Client: The target is a STAS/SEC14 domain-containing protein from Sphingomonas: MNAAFAIETRRDLNLLDVRMAGFFSLDDVARYRAAMTEASRALGGDPGQQRLLCDISEMRIQSQQVVEAFRENMADPLYARRRIAFVVSPTLARTQVQRAMGNRTARLFLAREEAEGWLAEGG

The starting design is a 93-residue minibinder: NFIEELAEGFEELLKRMRREYQEEAEEQLEQFKQQKREAMRRGEEKLTPEEFREKVREFKETLKKYIREAMRELREFFREKLEEAAEEEEEEE

How does it sit?

Consultant: The binder's first helix lays Y21 and E24 against target L92, Q28 against target R60 and I61, and Q31 and F32 against target F23. Its second helix also covers F23, I61 and L92, and reaches target Q64, T95, Q96 and R99. All structures and outcomes here are computed predictions rather than measurements, so real binding may differ.

Client: What does F32Y + R53E do? Binder F32 rests against target F23, while binder R53 has no consistent partner on the target.

Consultant: The mutant ranks about the same, so the starting design remains the running best. Y32 still meets F23, and E53 makes no lasting contact. Either aromatic ring appears to serve at position 32.

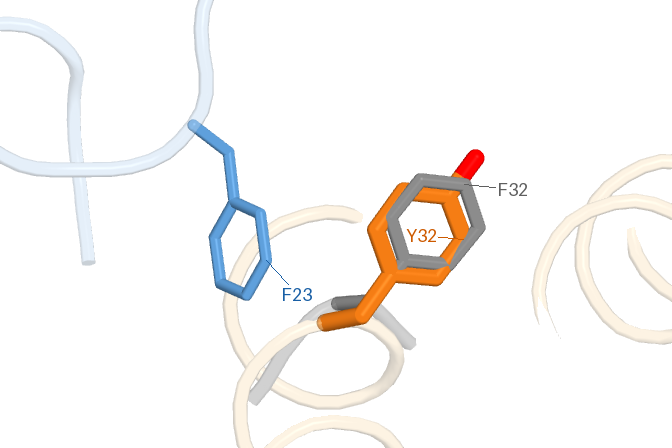
F32Y beside target F23, with the old side chain gray, the new one orange and the target's residues blue. The close-ups each come from a single predicted structure, whose polar contacts are dashed; the text counts only contacts that most of the models share.

Client: And Y21F? Binder Y21 leans on target L92.

Consultant: Predicted binding is much weaker, and the binder can no longer be placed reliably. Only a hydroxyl is removed, and the contact with L92 does not explain why that matters so much.

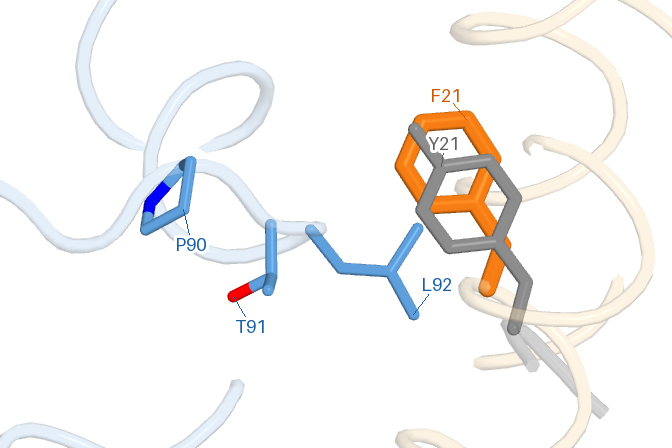
Y21F with target P90, T91 and L92.

Client: What about Y21W + Q31M? Besides that tyrosine, it replaces binder Q31, which touches target F23 and hydrogen-bonds to target R60.

Consultant: This ranks far lower, with no dependable binding position. Tryptophan may be too bulky, and methionine cannot replace the amide's hydrogen bond, but either substitution could be responsible.

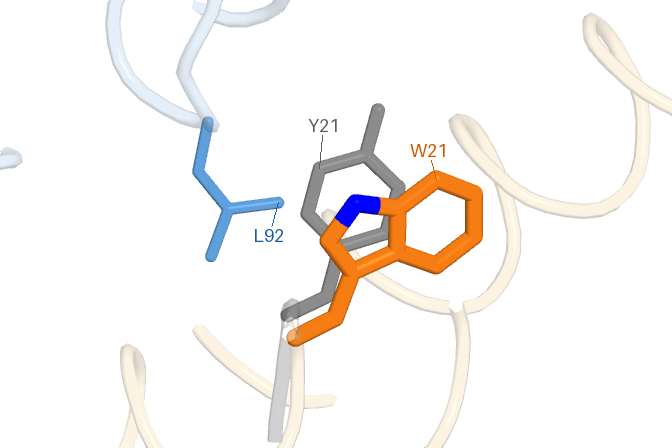
Y21W near target L92, laid onto the earlier design's pose.

Client: How does E24F + R42S fare? Binder E24 lies against target T91 and L92 and hydrogen-bonds to the L92 backbone; binder R42 just grazes target N2.

Consultant: The predicted effect is strongly negative, and the arrangement of the complex becomes uncertain. Phenylalanine cannot make that backbone bond, which is a plausible cause, although R42S may contribute.

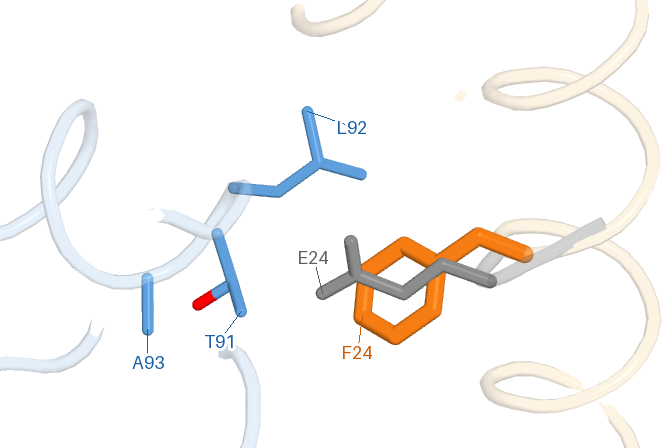
E24F overlaid on the earlier design's pose, with target T91, L92 and A93.

Client: Binder E69 forms a salt bridge with target R99. What happens with E69D?

Consultant: It ranks far below the running best and has no trustworthy placement. Aspartate keeps the charge but is one carbon shorter, so it may hold that charge where it pairs poorly with R99.

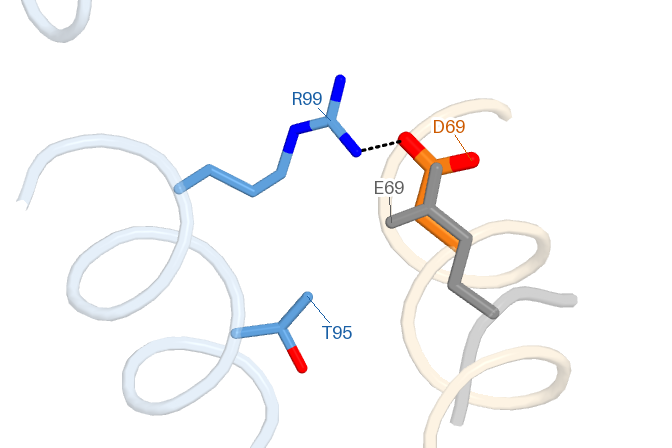
E69D with target T95 and R99.

Client: And E24R, at the binder glutamate that bonds to the backbone of target L92?

Consultant: Binding is predicted to be far weaker, and the docking is unresolved. A carboxylate can accept a hydrogen bond from a backbone NH, whereas arginine and phenylalanine side chains cannot. Both results suggest that this spot needs an acceptor.

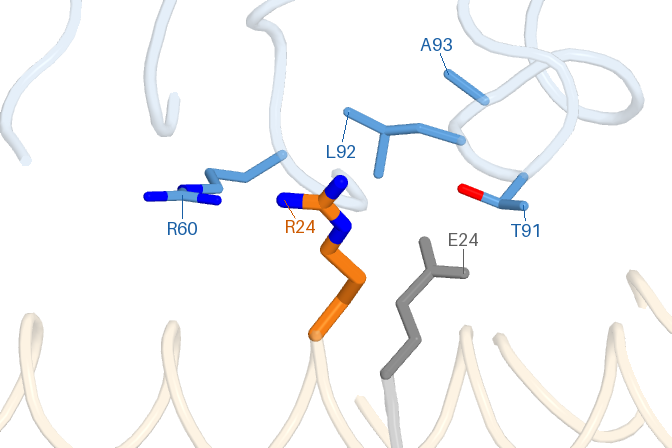
E24R among target R60, T91, L92 and A93.

Client: What does F32A do, where the binder's ring meets target F23?

Consultant: The mutant ranks much lower, and no reliable complex emerges. Since tyrosine is tolerated here, the likely problem is that alanine's methyl group covers too little of F23.

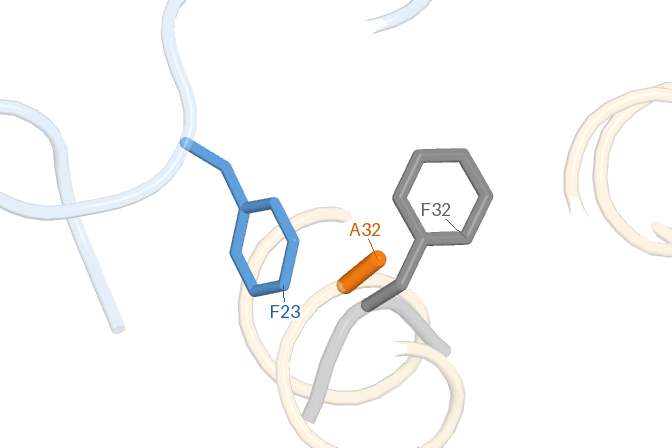
F32A beside target F23, superimposed on the earlier design's pose.

Client: Binder F59 contacts target F23 and I61. How about F59W?

Consultant: That has a large negative predicted effect, leaving the binder's position in doubt. Phenylalanine spans two hydrophobic target residues, and the larger indole may not fit the same space.

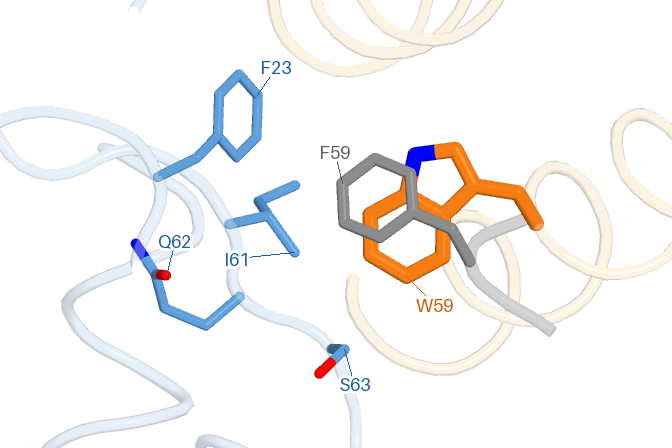
F59W with target F23, I61, Q62 and S63.

Client: What about F32Y + K65L? Binder F32 sits against target F23, and binder K65 only brushes target Q64.

Consultant: Predicted binding is stronger, and this becomes the running best. Y32 keeps the F23 contact, L65 skims target Q64 and R99, and binder E73 loses its salt bridge to R99. F32Y brings no gain alongside R53E, which hints at K65L, but that substitution is never tested alone and the contacts offer no clear explanation.

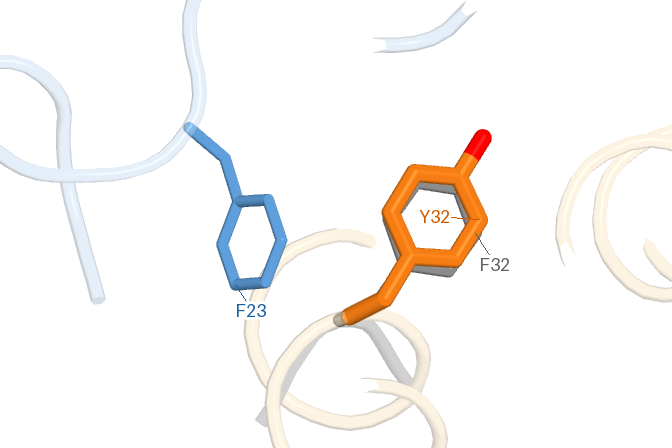
F32Y next to target F23.

Client: Binder T62 rests against target Q64. What does T62D do?

Consultant: It ranks far lower and is not kept. D62 holds the Q64 contact and adds a hydrogen bond to its backbone. Binder E24 gains a bond to target T91 and binder L65 settles against Q64, while binder Y66 loses target T95. Stripping water from a charged group may cost more than the added bonds repay.

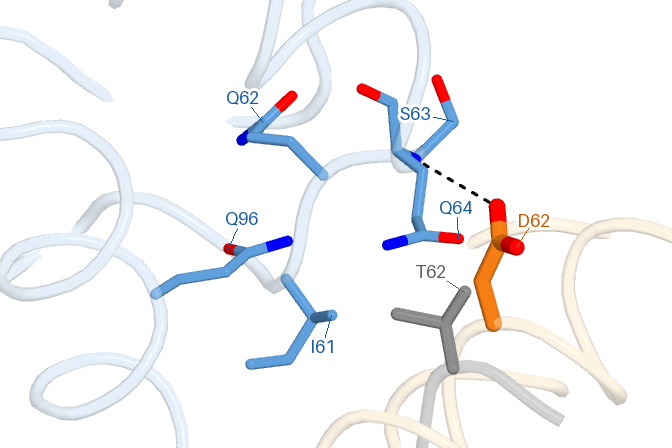
T62D with target I61, Q62, S63, Q64 and Q96.

Client: And E69L? In the running best, binder E69 lies along target R99 and forms a salt bridge with it.

Consultant: The predicted effect is positive, so E69L joins F32Y + K65L. Leucine stays against R99 without the salt bridge, and binder Y66 loses its R99 contact. Arginine has a hydrocarbon stretch that leucine can cover. Together with E69D, this suggests that nonpolar contact matters more here than negative charge.

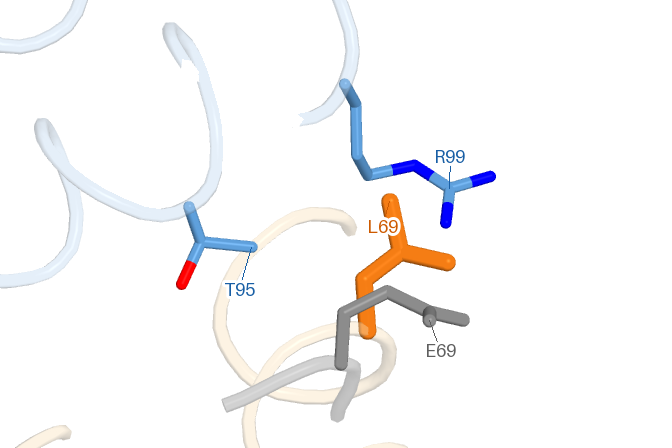
E69L beside target T95 and R99.

Client: What happens with Q28L + F59M? Binder Q28 touches target R60 and I61 and hydrogen-bonds to the I61 backbone; binder F59 meets target F23 and I61.

Consultant: Much weaker binding is predicted, with no credible placement on the target. Leucine gives up the backbone bond and methionine gives up the aromatic ring. Either loss could be the cause, and this mutant cannot separate them.

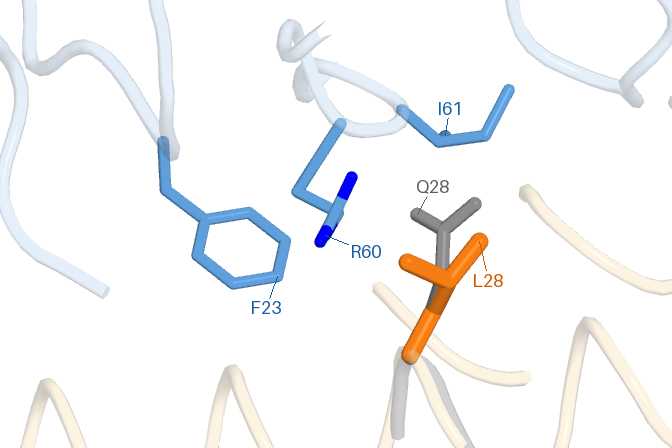
Q28L laid onto the earlier design's pose, with target F23, R60 and I61.

Client: How about Q35Y + E73D? At this stage binder Q35 touches target M1, and binder E73 has a salt bridge to target R94.

Consultant: The pair ranks higher, and both substitutions enter the running best. Y35 lies against target N2 and F23, D73 pairs with target R99, and binder T62 gains contact with target Q64. Another ring around F23 and a relocated salt bridge are both plausible benefits, but neither can be credited alone.

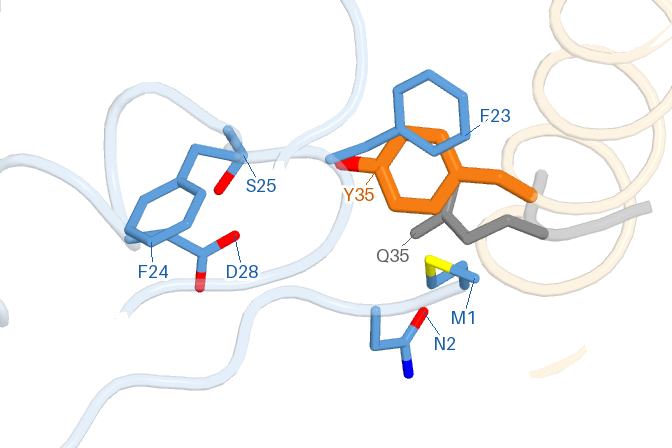
Q35Y with target M1, N2, F23, F24, S25 and D28.

Client: What does Y21L do, at the binder tyrosine beside target L92?

Consultant: Predicted binding is weaker, so tyrosine stays. L21 still touches L92, but contacts shift elsewhere. Naming the binder residue first, I67 loses L92, A70 loses T95 and Y66 loses its hydrogen bond to Q64, while E24 bonds to T91, Y66 reaches R99 and L69 reaches T95. Tyrosine may help seat the helices in a way that the replacements tried here do not.

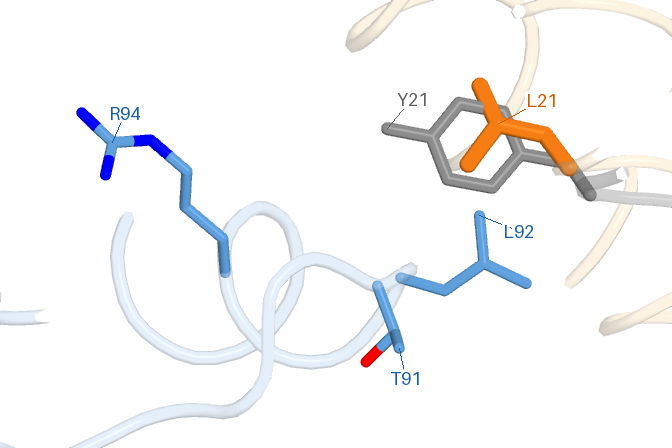
Y21L near target T91, L92 and R94.

Client: And Y66W + L69T? Binder Y66 contacts target I61, Q64, T95 and Q96, with a hydrogen bond to Q64; binder L69 covers target R99.

Consultant: This mutant ranks far lower. W66 touches T95, Q96 and R99 but leaves I61 and Q64, T69 meets T95 and R99, and binder T62 also loses Q64. Losing hold of Q64 may matter, as may threonine's smaller nonpolar surface.

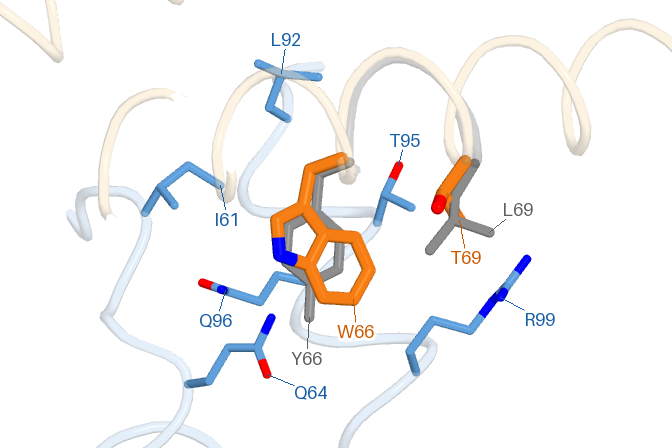
Y66W + L69T with target I61, Q64, L92, T95, Q96 and R99.

Client: What about Y66F alone, at the same tyrosine that bonds to target Q64?

Consultant: The predicted effect is negative, and Y66 is retained. F66 keeps target I61, T95 and Q96 and adds R99, but both it and binder T62 lose Q64. The hydroxyl probably secures this polar patch, which also fits tryptophan's loss of Q64.

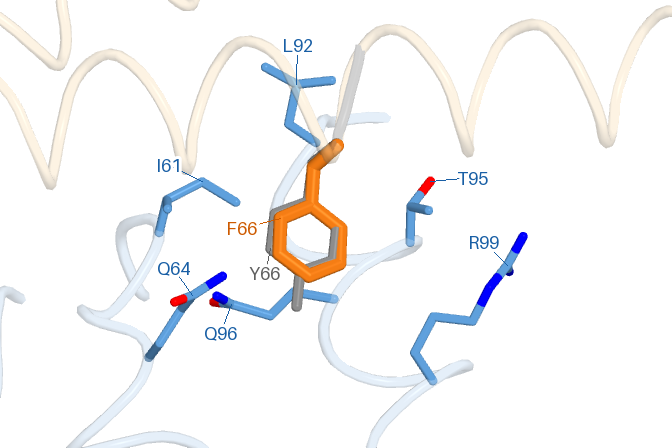
Y66F among target I61, Q64, L92, T95, Q96 and R99.

Client: Binder Y35 lies against target N2 and F23. How does Y35F fare?

Consultant: Predicted binding is essentially unchanged, and the running best keeps Y35. F35 touches the same residues, so the ring appears sufficient here without its hydroxyl.

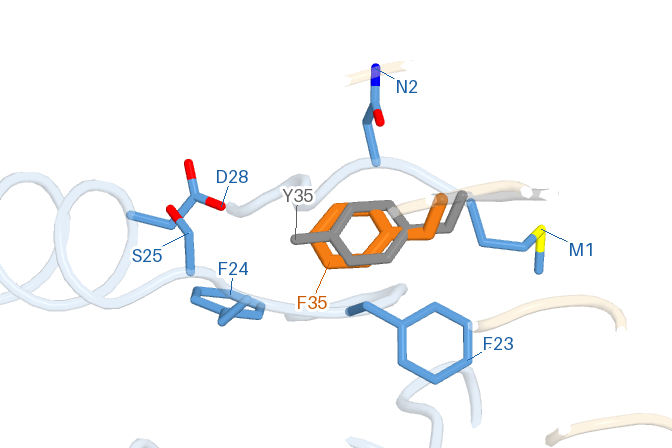
Y35F with target M1, N2, F23, F24, S25 and D28.

Client: Which design is best overall?

Consultant: The one carrying F32Y + Q35Y + K65L + E69L + E73D, which ranks far higher than the start and has a confidently predicted interface. Its sequence is: NFIEELAEGFEELLKRMRREYQEEAEEQLEQYKQYKREAMRRGEEKLTPEEFREKVREFKETLKLYIRLAMRDLREFFREKLEEAAEEEEEEE

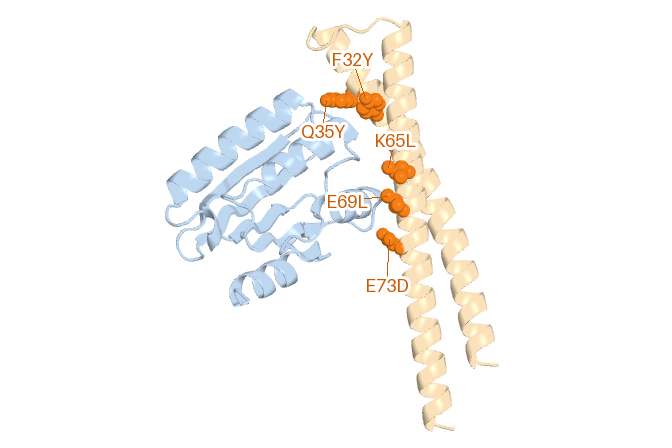
The whole final complex, with the target pale blue, the binder pale orange and the side chains that differ from the start as orange spheres.

Client: So what does this target want from a binder?

Consultant: The predictions favor aromatic rings around target F23: phenylalanine or tyrosine at binder positions 32 and 35, and phenylalanine at 59, which shares target I61 with binder L63. At target L92 they favor tyrosine specifically at position 21, with binder I67 alongside.

They also favor keeping the binder's hydrogen bonds: E24 to the target's L92 backbone, Y66 to target Q64 and, on the less direct evidence of paired substitutions, Q28 to the target's I61 backbone and Q31 to target R60. Beside target R99, leucine is preferred at 69, and the best design has its salt bridge at 73.

The predictions argue against shrinking position 32 to alanine, enlarging 59 to tryptophan, removing the hydroxyl at 21 or 66, losing the acceptor at 24, or putting aspartate at 62 or 69, even where an extra hydrogen bond or a conserved charge makes it look attractive.